Interviewer: What are the starting design and its target, and how do they fit together?

Designer: The design is a nanobody against a thiamine-binding protein domain-containing protein from an Acidimicrobiaceae bacterium. All structures and binding effects here are computed estimates that only experiments could confirm.

Interviewer: The target sequence is: MLSRMRIEFTIEPWVEGGHPPYVVAAVSTAEASGLDIDLGPFGTGVEGPADELYRLVPSVLEAAMTAGAERVSLQISWVPDR

The starting nanobody is: QVQLVESGGGLVQAGGSLRLSCTASGYGFSKYLIAWYRQAPGKERELVAAITSKRRTYYADSVKGRFTISRDNTKNTVSLQMDSLKPEDTAVYYCNALVYDPDEGTFTDFWGQGTQVTVSS

Predicted complex (target, then binder):
Amino acid sequence: MLSRMRIEFTIEPWVEGGHPPYVVAAVSTAEASGLDIDLGPFGTGVEGPADELYRLVPSVLEAAMTAGAERVSLQISWVPDR
Amino acid sequence: QVQLVESGGGLVQAGGSLRLSCTASGYGFSKYLIAWYRQAPGKERELVAAITSKRRTYYADSVKGRFTISRDNTKNTVSLQMDSLKPEDTAVYYCNALVYDPDEGTFTDFWGQGTQVTVSS
């Protein structure tokens, strides 16, 4: 049984009231992984098995940067026991 | 199709409390990012609080410790409990819902009509 992990990515420049192409590219990539996304006001979370998230991270980073992001910040944490 | 209806605004004295509610019609409420924004006369609209589909919460610094956002997915309702109100909290408060549609590859926003909160000194 793989441990559960959460990643959260924040993509700059941040644009109020809009969703720039690099945000759409990153979110689309995360959605295509089949994992549930957790939209936040400043960033997007994804929870799931650690091995799947480790594979997802490079794809999200590449999608965002290729689509014009200036910076991607990433936080990774273990999901606490329930 | 989603409609958002706000309620709970009104006039209150400083130090008092109000509870705002935002009720969504339609399907998919459990997947929405729900936020409260406010706009005072002559000022830009600002984010007050937000709650994600996984119940993560976010608060503006000016309201931390005084306001509490919560959601009840069985009633399609998000609430904003506002305590220790100050005259500076006077504004129209708007409920906003955001969802990502993977079939369309796009985001969709929904806005309520707004509810007035007035805090007298």

Where do they touch?

Designer: Numbering sequentially along each chain, the nanobody's Leu33, Leu47, Ala50 and Tyr58 surround a target loop at Pro41. In CDR2, Thr52 and the Lys54 backbone hydrogen-bond to Asp38 on a target strand. In CDR3, Tyr100, Pro102 and Phe107 cover a target helix, while Leu98 meets the target's His19 and Leu39.

Interviewer: The first trial combines Leu33Glu, Arg56Ile and Tyr100Gln. What happens?

Designer: Predicted binding is much weaker, with no reliable pose. Leu33, in CDR1, originally rests on the target's Leu39, Gly40 and Pro41, where burying a charge is probably costly. Arg56Ile removes a positive charge near target Arg6, but any benefit is hidden.

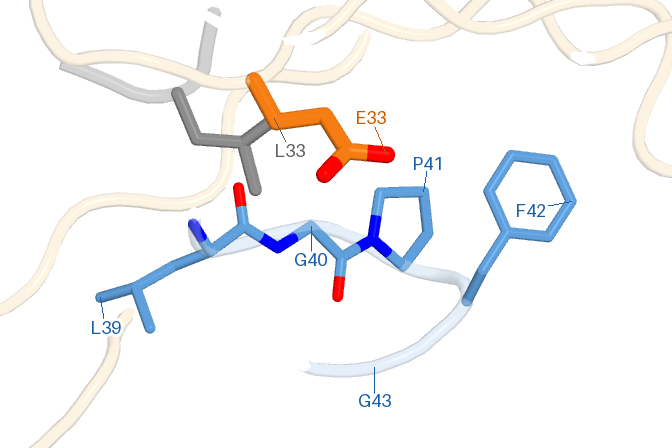
Leu33Glu beside target Leu39, Gly40 and Pro41, with the old side chain gray, the new one orange and target residues blue. In every panel, a dashed line is a polar contact in that particular model; some don't hold up in repeat predictions, and the text doesn't count them.

Interviewer: What about Leu33Glu with Ala50Val and Tyr100Leu?

Designer: This set is also expected to hurt badly, and no convincing pose emerges. The shared glutamate is a suspect, but valine also adds bulk by target Pro41, and leucine cannot reproduce Tyr100's hydrogen bond to target Ser28.

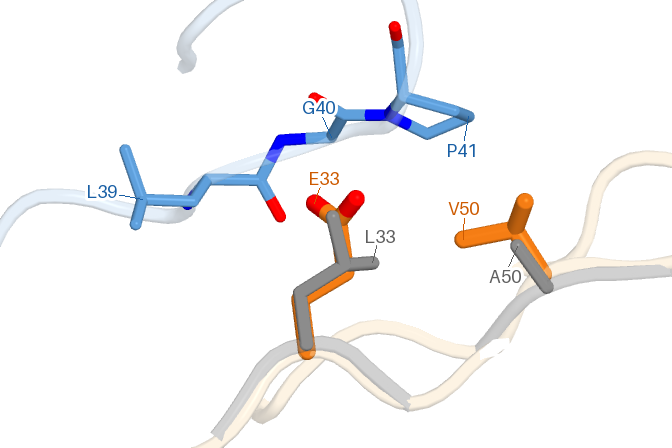
Leu33Glu and Ala50Val overlaid on the earlier pose, near target Leu39, Gly40 and Pro41.

Interviewer: And Ala50Asn, Leu98Phe and Tyr100Glu?

Designer: They underperform in silico. Glu100 puts a negative charge near the target's Glu31, where tyrosine offered a ring to pack against, so repulsion may contribute. Phe98 keeps target His19 but loses Leu39. Asn50 still touches target Pro41, though the binder's Leu33 no longer does.

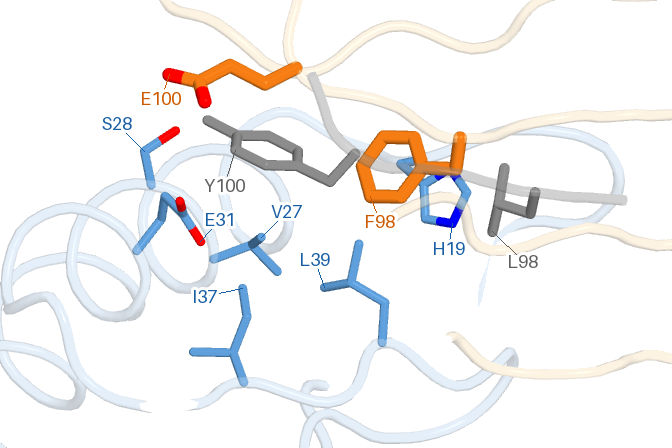
Leu98Phe and Tyr100Glu with target His19, Val27, Glu31 and Leu39.

Interviewer: How does Tyr58Phe do alone?

Designer: Predicted binding is about the same, so the starting design remains the current lead. Either ring at this CDR2 position lies against target Pro41, suggesting that the hydroxyl contributes little.

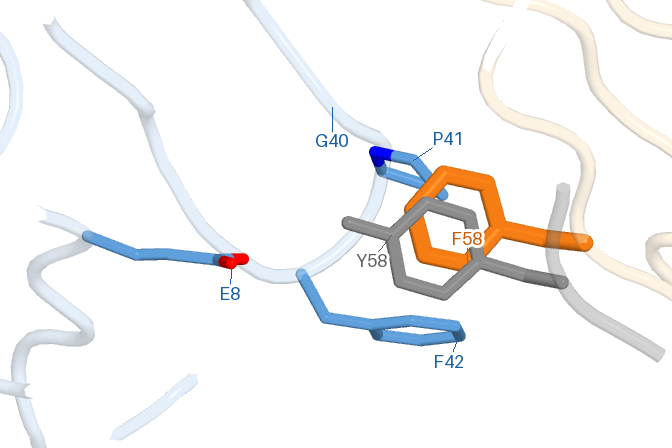
Tyr58Phe near target Pro41 and Phe42.

Interviewer: What does Val99Arg do in CDR3?

Designer: It outperforms in silico and becomes the current lead. The contacts don't explain why: both side chains only graze target Leu39, and the binder's Leu33 actually loses its contact with that residue.

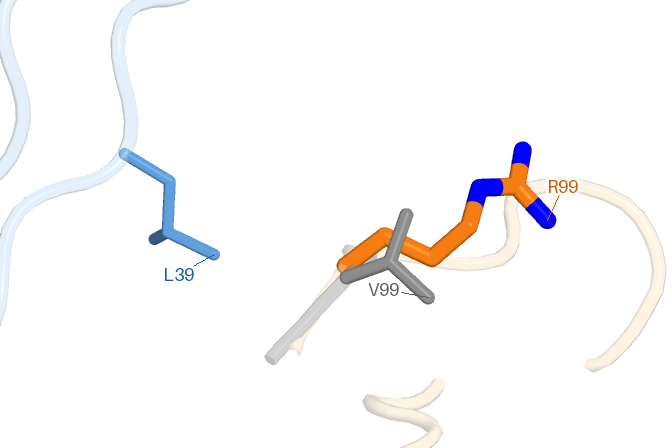
Val99Arg beside target Leu39.

Interviewer: Suppose we add Tyr58Trp and Gly105Asp?

Designer: Predicted binding hardly changes, and neither is kept. Trp58 extends from target Pro41 to Phe42. In CDR3, Asp105 hydrogen-bonds to target Ser28, where glycine only brushed Val24. Extra contacts need not bring a net gain.

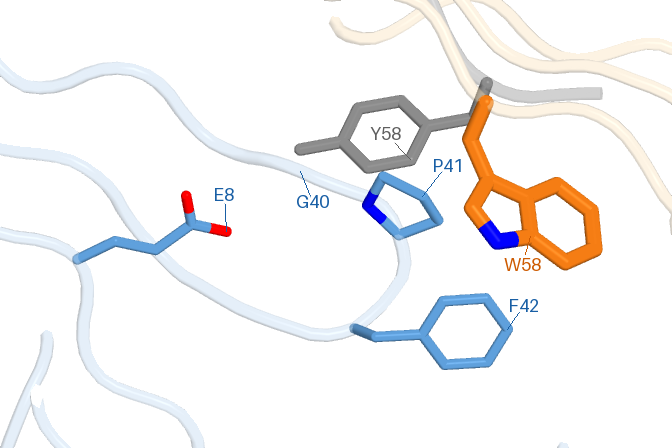
Tyr58Trp next to target Pro41 and Phe42.

Interviewer: How about Leu98Ile with Tyr100Phe?

Designer: The pair comes out level with the current lead in silico, so the lead stands. Phe100 covers the target's Val27, Ser28 and Glu31 as tyrosine does, suggesting the ring matters more than the hydroxyl. Ile98 has only a light hold on target His19 and Leu39, while the binder's Leu33 regains Leu39.

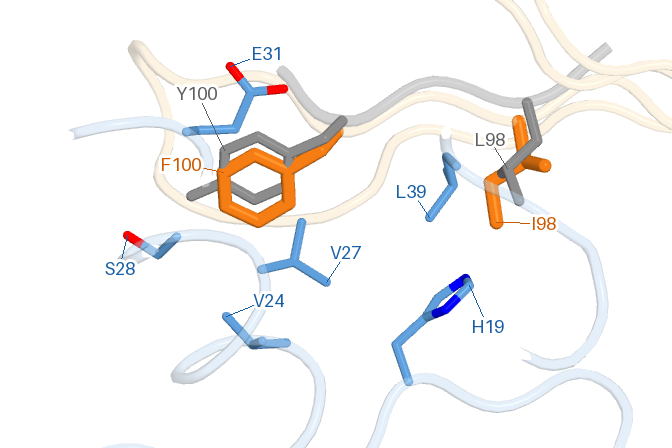
Tyr100Phe and Leu98Ile with target His19, Val27, Ser28, Glu31 and Leu39.

Interviewer: What comes of Lys54Asp, Pro102Asp and Gly105Pro?

Designer: They are expected to hurt greatly, leaving no dependable pose. In the current lead, Lys54 forms a salt bridge with target Asp36 and lies beside Asp38, while Pro102 touches target Glu31. Both new aspartates would therefore face acids. Proline at 105 may also distort CDR3.

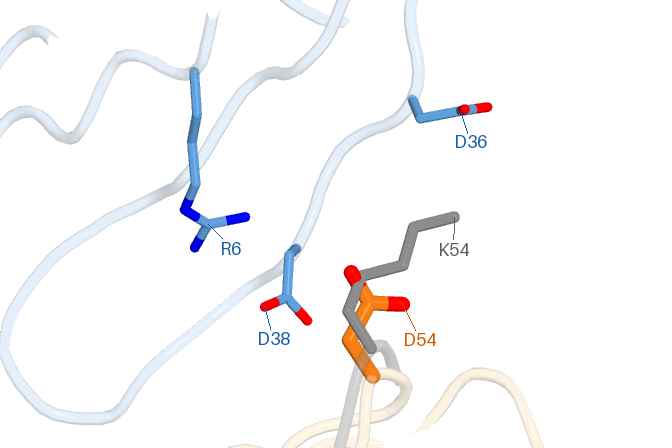
Lys54Asp near target Arg6, Asp36 and Asp38.

Interviewer: And Ala50His by itself?

Designer: Predicted binding is far weaker. Histidine still touches target Pro41, but the binder's Leu47 loses target Phe42, and Thr52 stops packing against target Asp38. I infer that this CDR2 site has little spare room, which fits the valine and asparagine variants too.

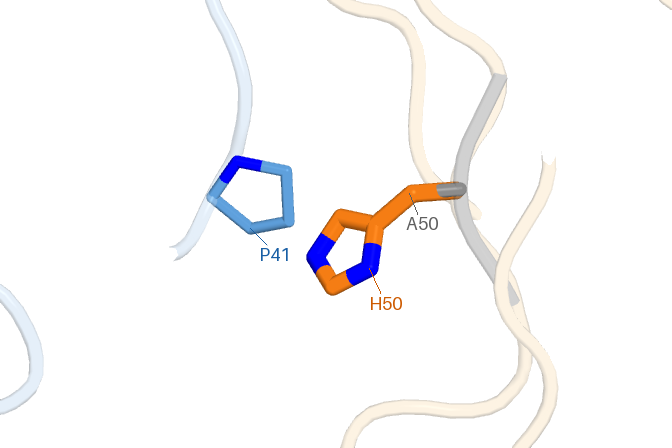
Ala50His against target Pro41.

Interviewer: What happens with Lys54Asn and Phe107Leu?

Designer: Together they are expected to help, and both enter the current lead. Asn54 replaces the salt bridge to target Asp36 with a hydrogen bond and keeps the backbone bond to Asp38. Leu107 retains the target's His19, Val27 and Leu39 but gives up Val23 and Val24. Elsewhere, the binder's Ser53 bonds to target Asp38, Asp109 bonds to target His19, and Leu33 recovers target Leu39. The surfaces may settle together better, though this trial cannot divide the credit.

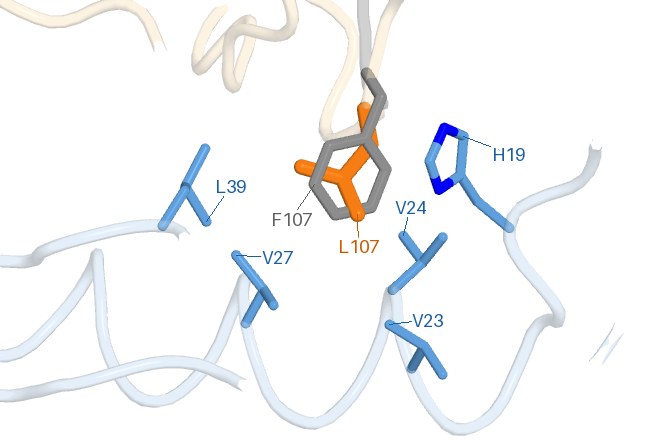
Phe107Leu among target His19, Val23, Val24, Val27 and Leu39.

Interviewer: How do Leu33Ile, Ser53Gln and Asp109Glu fare?

Designer: They underperform severely in silico, without a trustworthy pose. Ser53 and Asp109 have just gained hydrogen bonds to target Asp38 and His19, and longer side chains may overshoot those partners. Isoleucine also branches closer to the backbone than leucine, which could spoil the fit against the target loop.

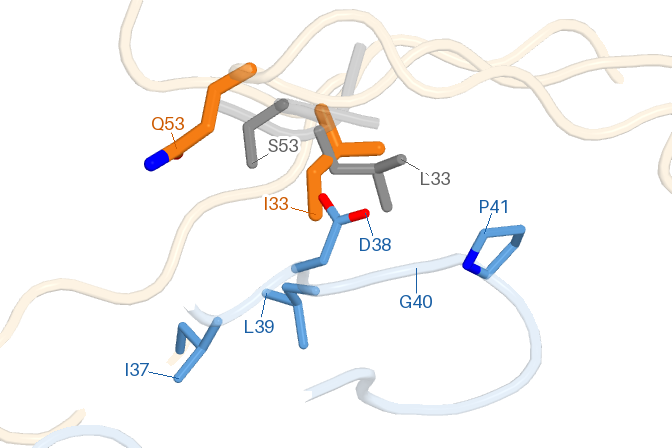
Leu33Ile and Ser53Gln along target Asp38, Leu39, Gly40 and Pro41.

Interviewer: What about Tyr100Ser and Leu107Asn?

Designer: Predicted binding is much weaker, and the pose is uncertain. Both original residues cover target Val27, with Leu107 also reaching His19 and Leu39. Small polar replacements probably leave that largely hydrophobic patch poorly covered.

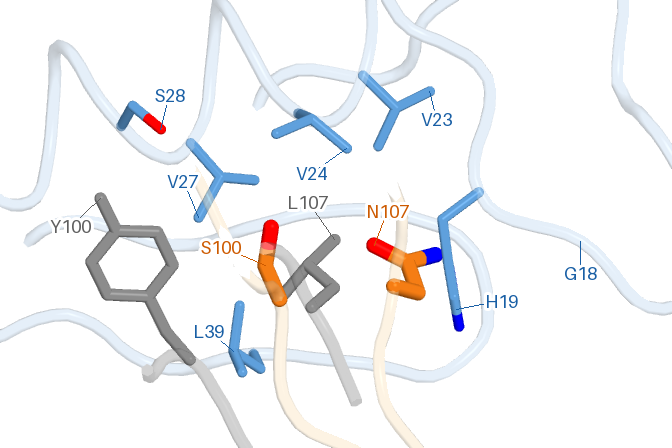
Leu107Asn and Tyr100Ser overlaid on the earlier pose, near target His19, Val27, Ser28 and Leu39.

Interviewer: And Leu33Ile paired with Leu98Tyr?

Designer: That is expected to hurt considerably. The nanobody shifts, with Ile33 keeping target Leu39 but losing Gly40 and Pro41. Tyr98 stays on target His19 and trades Leu39 for a hydrogen bond to the Gly40 backbone. Meanwhile, Ser53 loses its bonds to target Asp38, and Asn54 its bond to target Asp36. The new bond seems poor compensation for loosening CDR2.

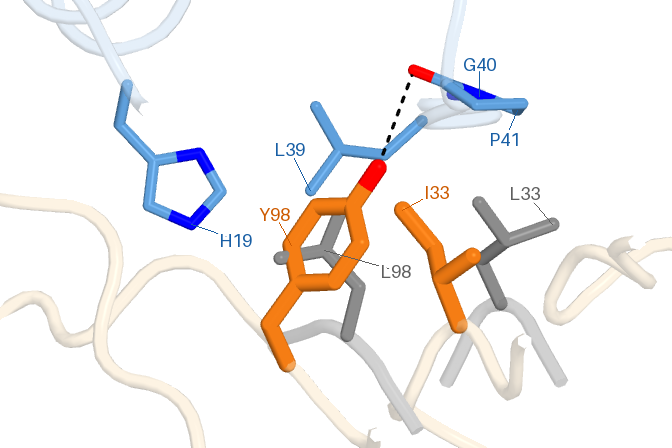
Leu98Tyr and Leu33Ile around target His19, Leu39, Gly40 and Pro41.

Interviewer: What do Asn54Trp, Arg99Val and Tyr100Trp do?

Designer: Predicted binding is stronger, and all three carry into the current lead. Trp54 preserves the hydrogen bonds to target Asp36 and Asp38 while spreading across the strands to Arg6, Ile37, Gly45, Val46 and Glu47. Trp100 covers the same helix residues as tyrosine, without the Ser28 bond, and the restored Val99 only skims target Leu39.

The binder's Lys31 and Arg56 gain salt bridges to target Asp36 and Glu8, respectively, though some packing is lost, including Leu98 against target Leu39. Trp54's broad coverage is a plausible cause, but it is not tested alone.

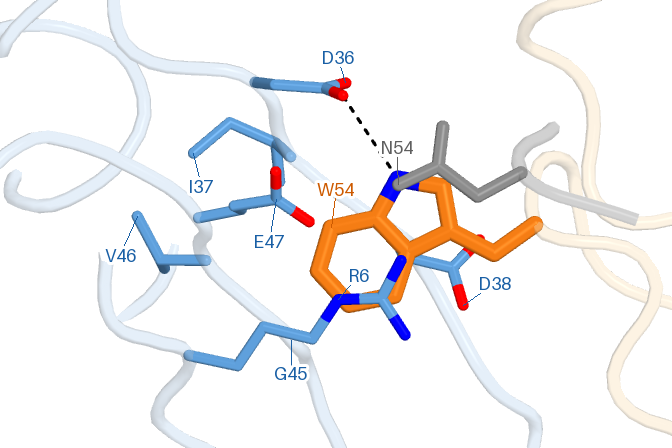
Asn54Trp with target Arg6, Asp36, Ile37, Asp38, Gly45, Val46 and Glu47.

Interviewer: What if Leu107Phe restores the original residue there?

Designer: It underperforms in silico, so leucine stays. Phenylalanine regains target Val23 and Val24, and Trp100 also reaches Val24, but the binder's Asp109 stops packing against target His19. This isolated mutation favors leucine despite its smaller footprint, perhaps because the ring crowds its neighbors.

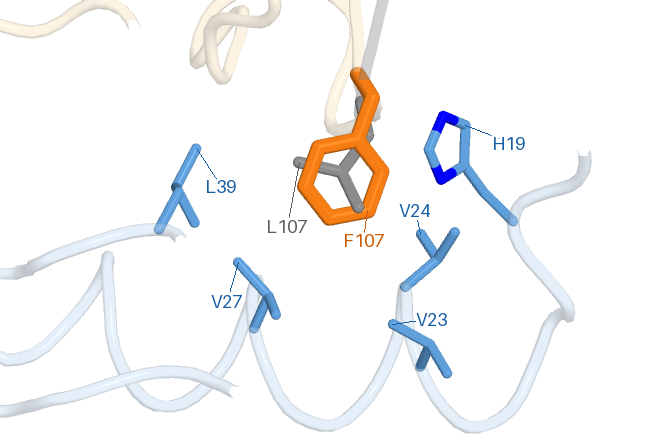
Leu107Phe among target His19, Val23, Val24, Val27 and Leu39.

Interviewer: How about Thr52Met, Arg56Trp and Leu107Ile?

Designer: Predicted binding becomes far weaker, with no credible pose. In the current lead, Thr52 hydrogen-bonds to target Asp38, and Arg56 forms salt bridges with target Glu8 and Asp38. These replacements probably deprive those acids of partners. Isoleucine's separate effect on the helix patch is unknown.

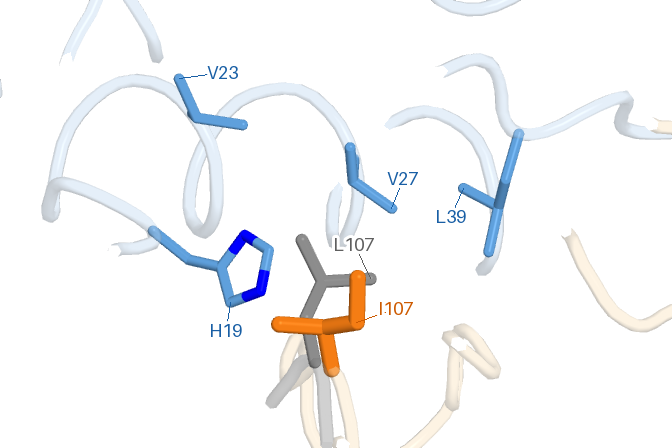
Leu107Ile overlaid on the earlier pose, near target His19, Val23, Val27 and Leu39.

Interviewer: And Lys31Val with Leu98Ile?

Designer: The combination is expected to hurt substantially. Val31, in CDR1, loses the salt bridge to target Asp36 and finds no lasting contact. Ile98 adds target Leu39 to His19, but Leu33 loses Leu39, and the binder's Tyr32 moves onto target Glu31, Ile37 and Leu39. Since Leu98Ile was tolerated in an earlier pairing, I suspect the lost lysine, though the background differs.

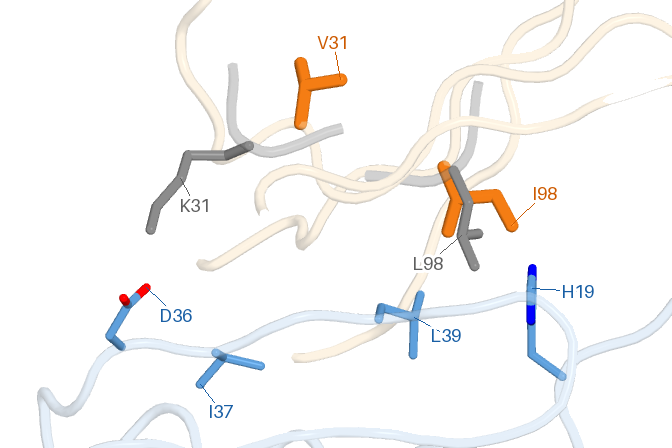
Leu98Ile and Lys31Val with target His19, Asp36, Ile37 and Leu39.

Interviewer: What does Gly105Phe do?

Designer: Predicted binding is essentially unchanged, and glycine stays. The ring only brushes target Val24 and Ser28, much as glycine brushes Val24, so this position appears peripheral.

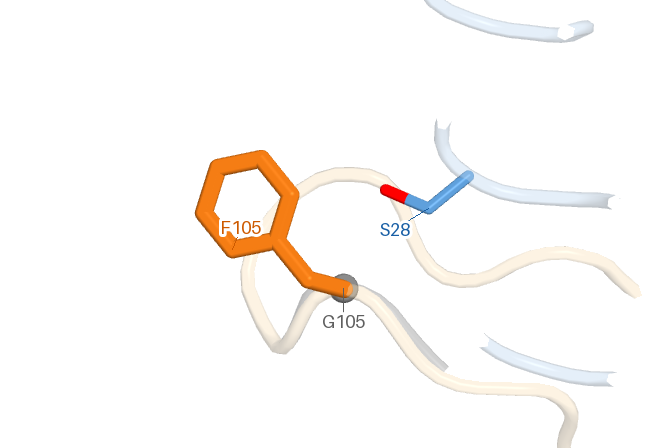
Gly105Phe near target Ser28.

Interviewer: Which design comes out best overall?

Designer: The one carrying Lys54Trp, Tyr100Trp and Phe107Leu, with position 99 back to valine. Its predicted binding is far stronger than the starting design's, and its interface is modelled with confidence.

Its sequence is: QVQLVESGGGLVQAGGSLRLSCTASGYGFSKYLIAWYRQAPGKERELVAAITSWRRTYYADSVKGRFTISRDNTKNTVSLQMDSLKPEDTAVYYCNALVWDPDEGTLTDFWGQGTQVTVSS

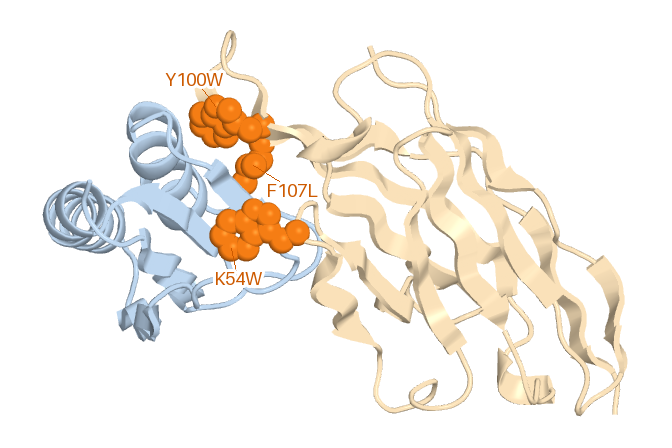
The final complex, with the target pale blue, the binder pale orange and side chains that differ from the start as orange spheres.

Interviewer: So what does this target want from a binder?

Designer: Along the target's strands, the predictions favor a broad tryptophan at binder position 54, with partners for the acids: Lys31 for target Asp36, Thr52 and Ser53 for target Asp38, and Arg56 for target Glu8 and Asp38.

Around the target's Pro41 loop, they favor keeping the binder's Leu33 and Leu47, a small Ala50 and an aromatic ring at 58. Toward the helix and target His19, they favor an aromatic at binder position 100, leucine at 107, and retaining Leu98 and Asp109.

They disfavor acids facing target Glu31, Asp36 or Asp38, bulk at binder position 50, and polar replacements over the hydrophobic patches. Many of these preferences come from combined mutations and remain tentative, but designs that preserve the CDR2 hydrogen bonds and the nonpolar packing together tend to fare best in silico.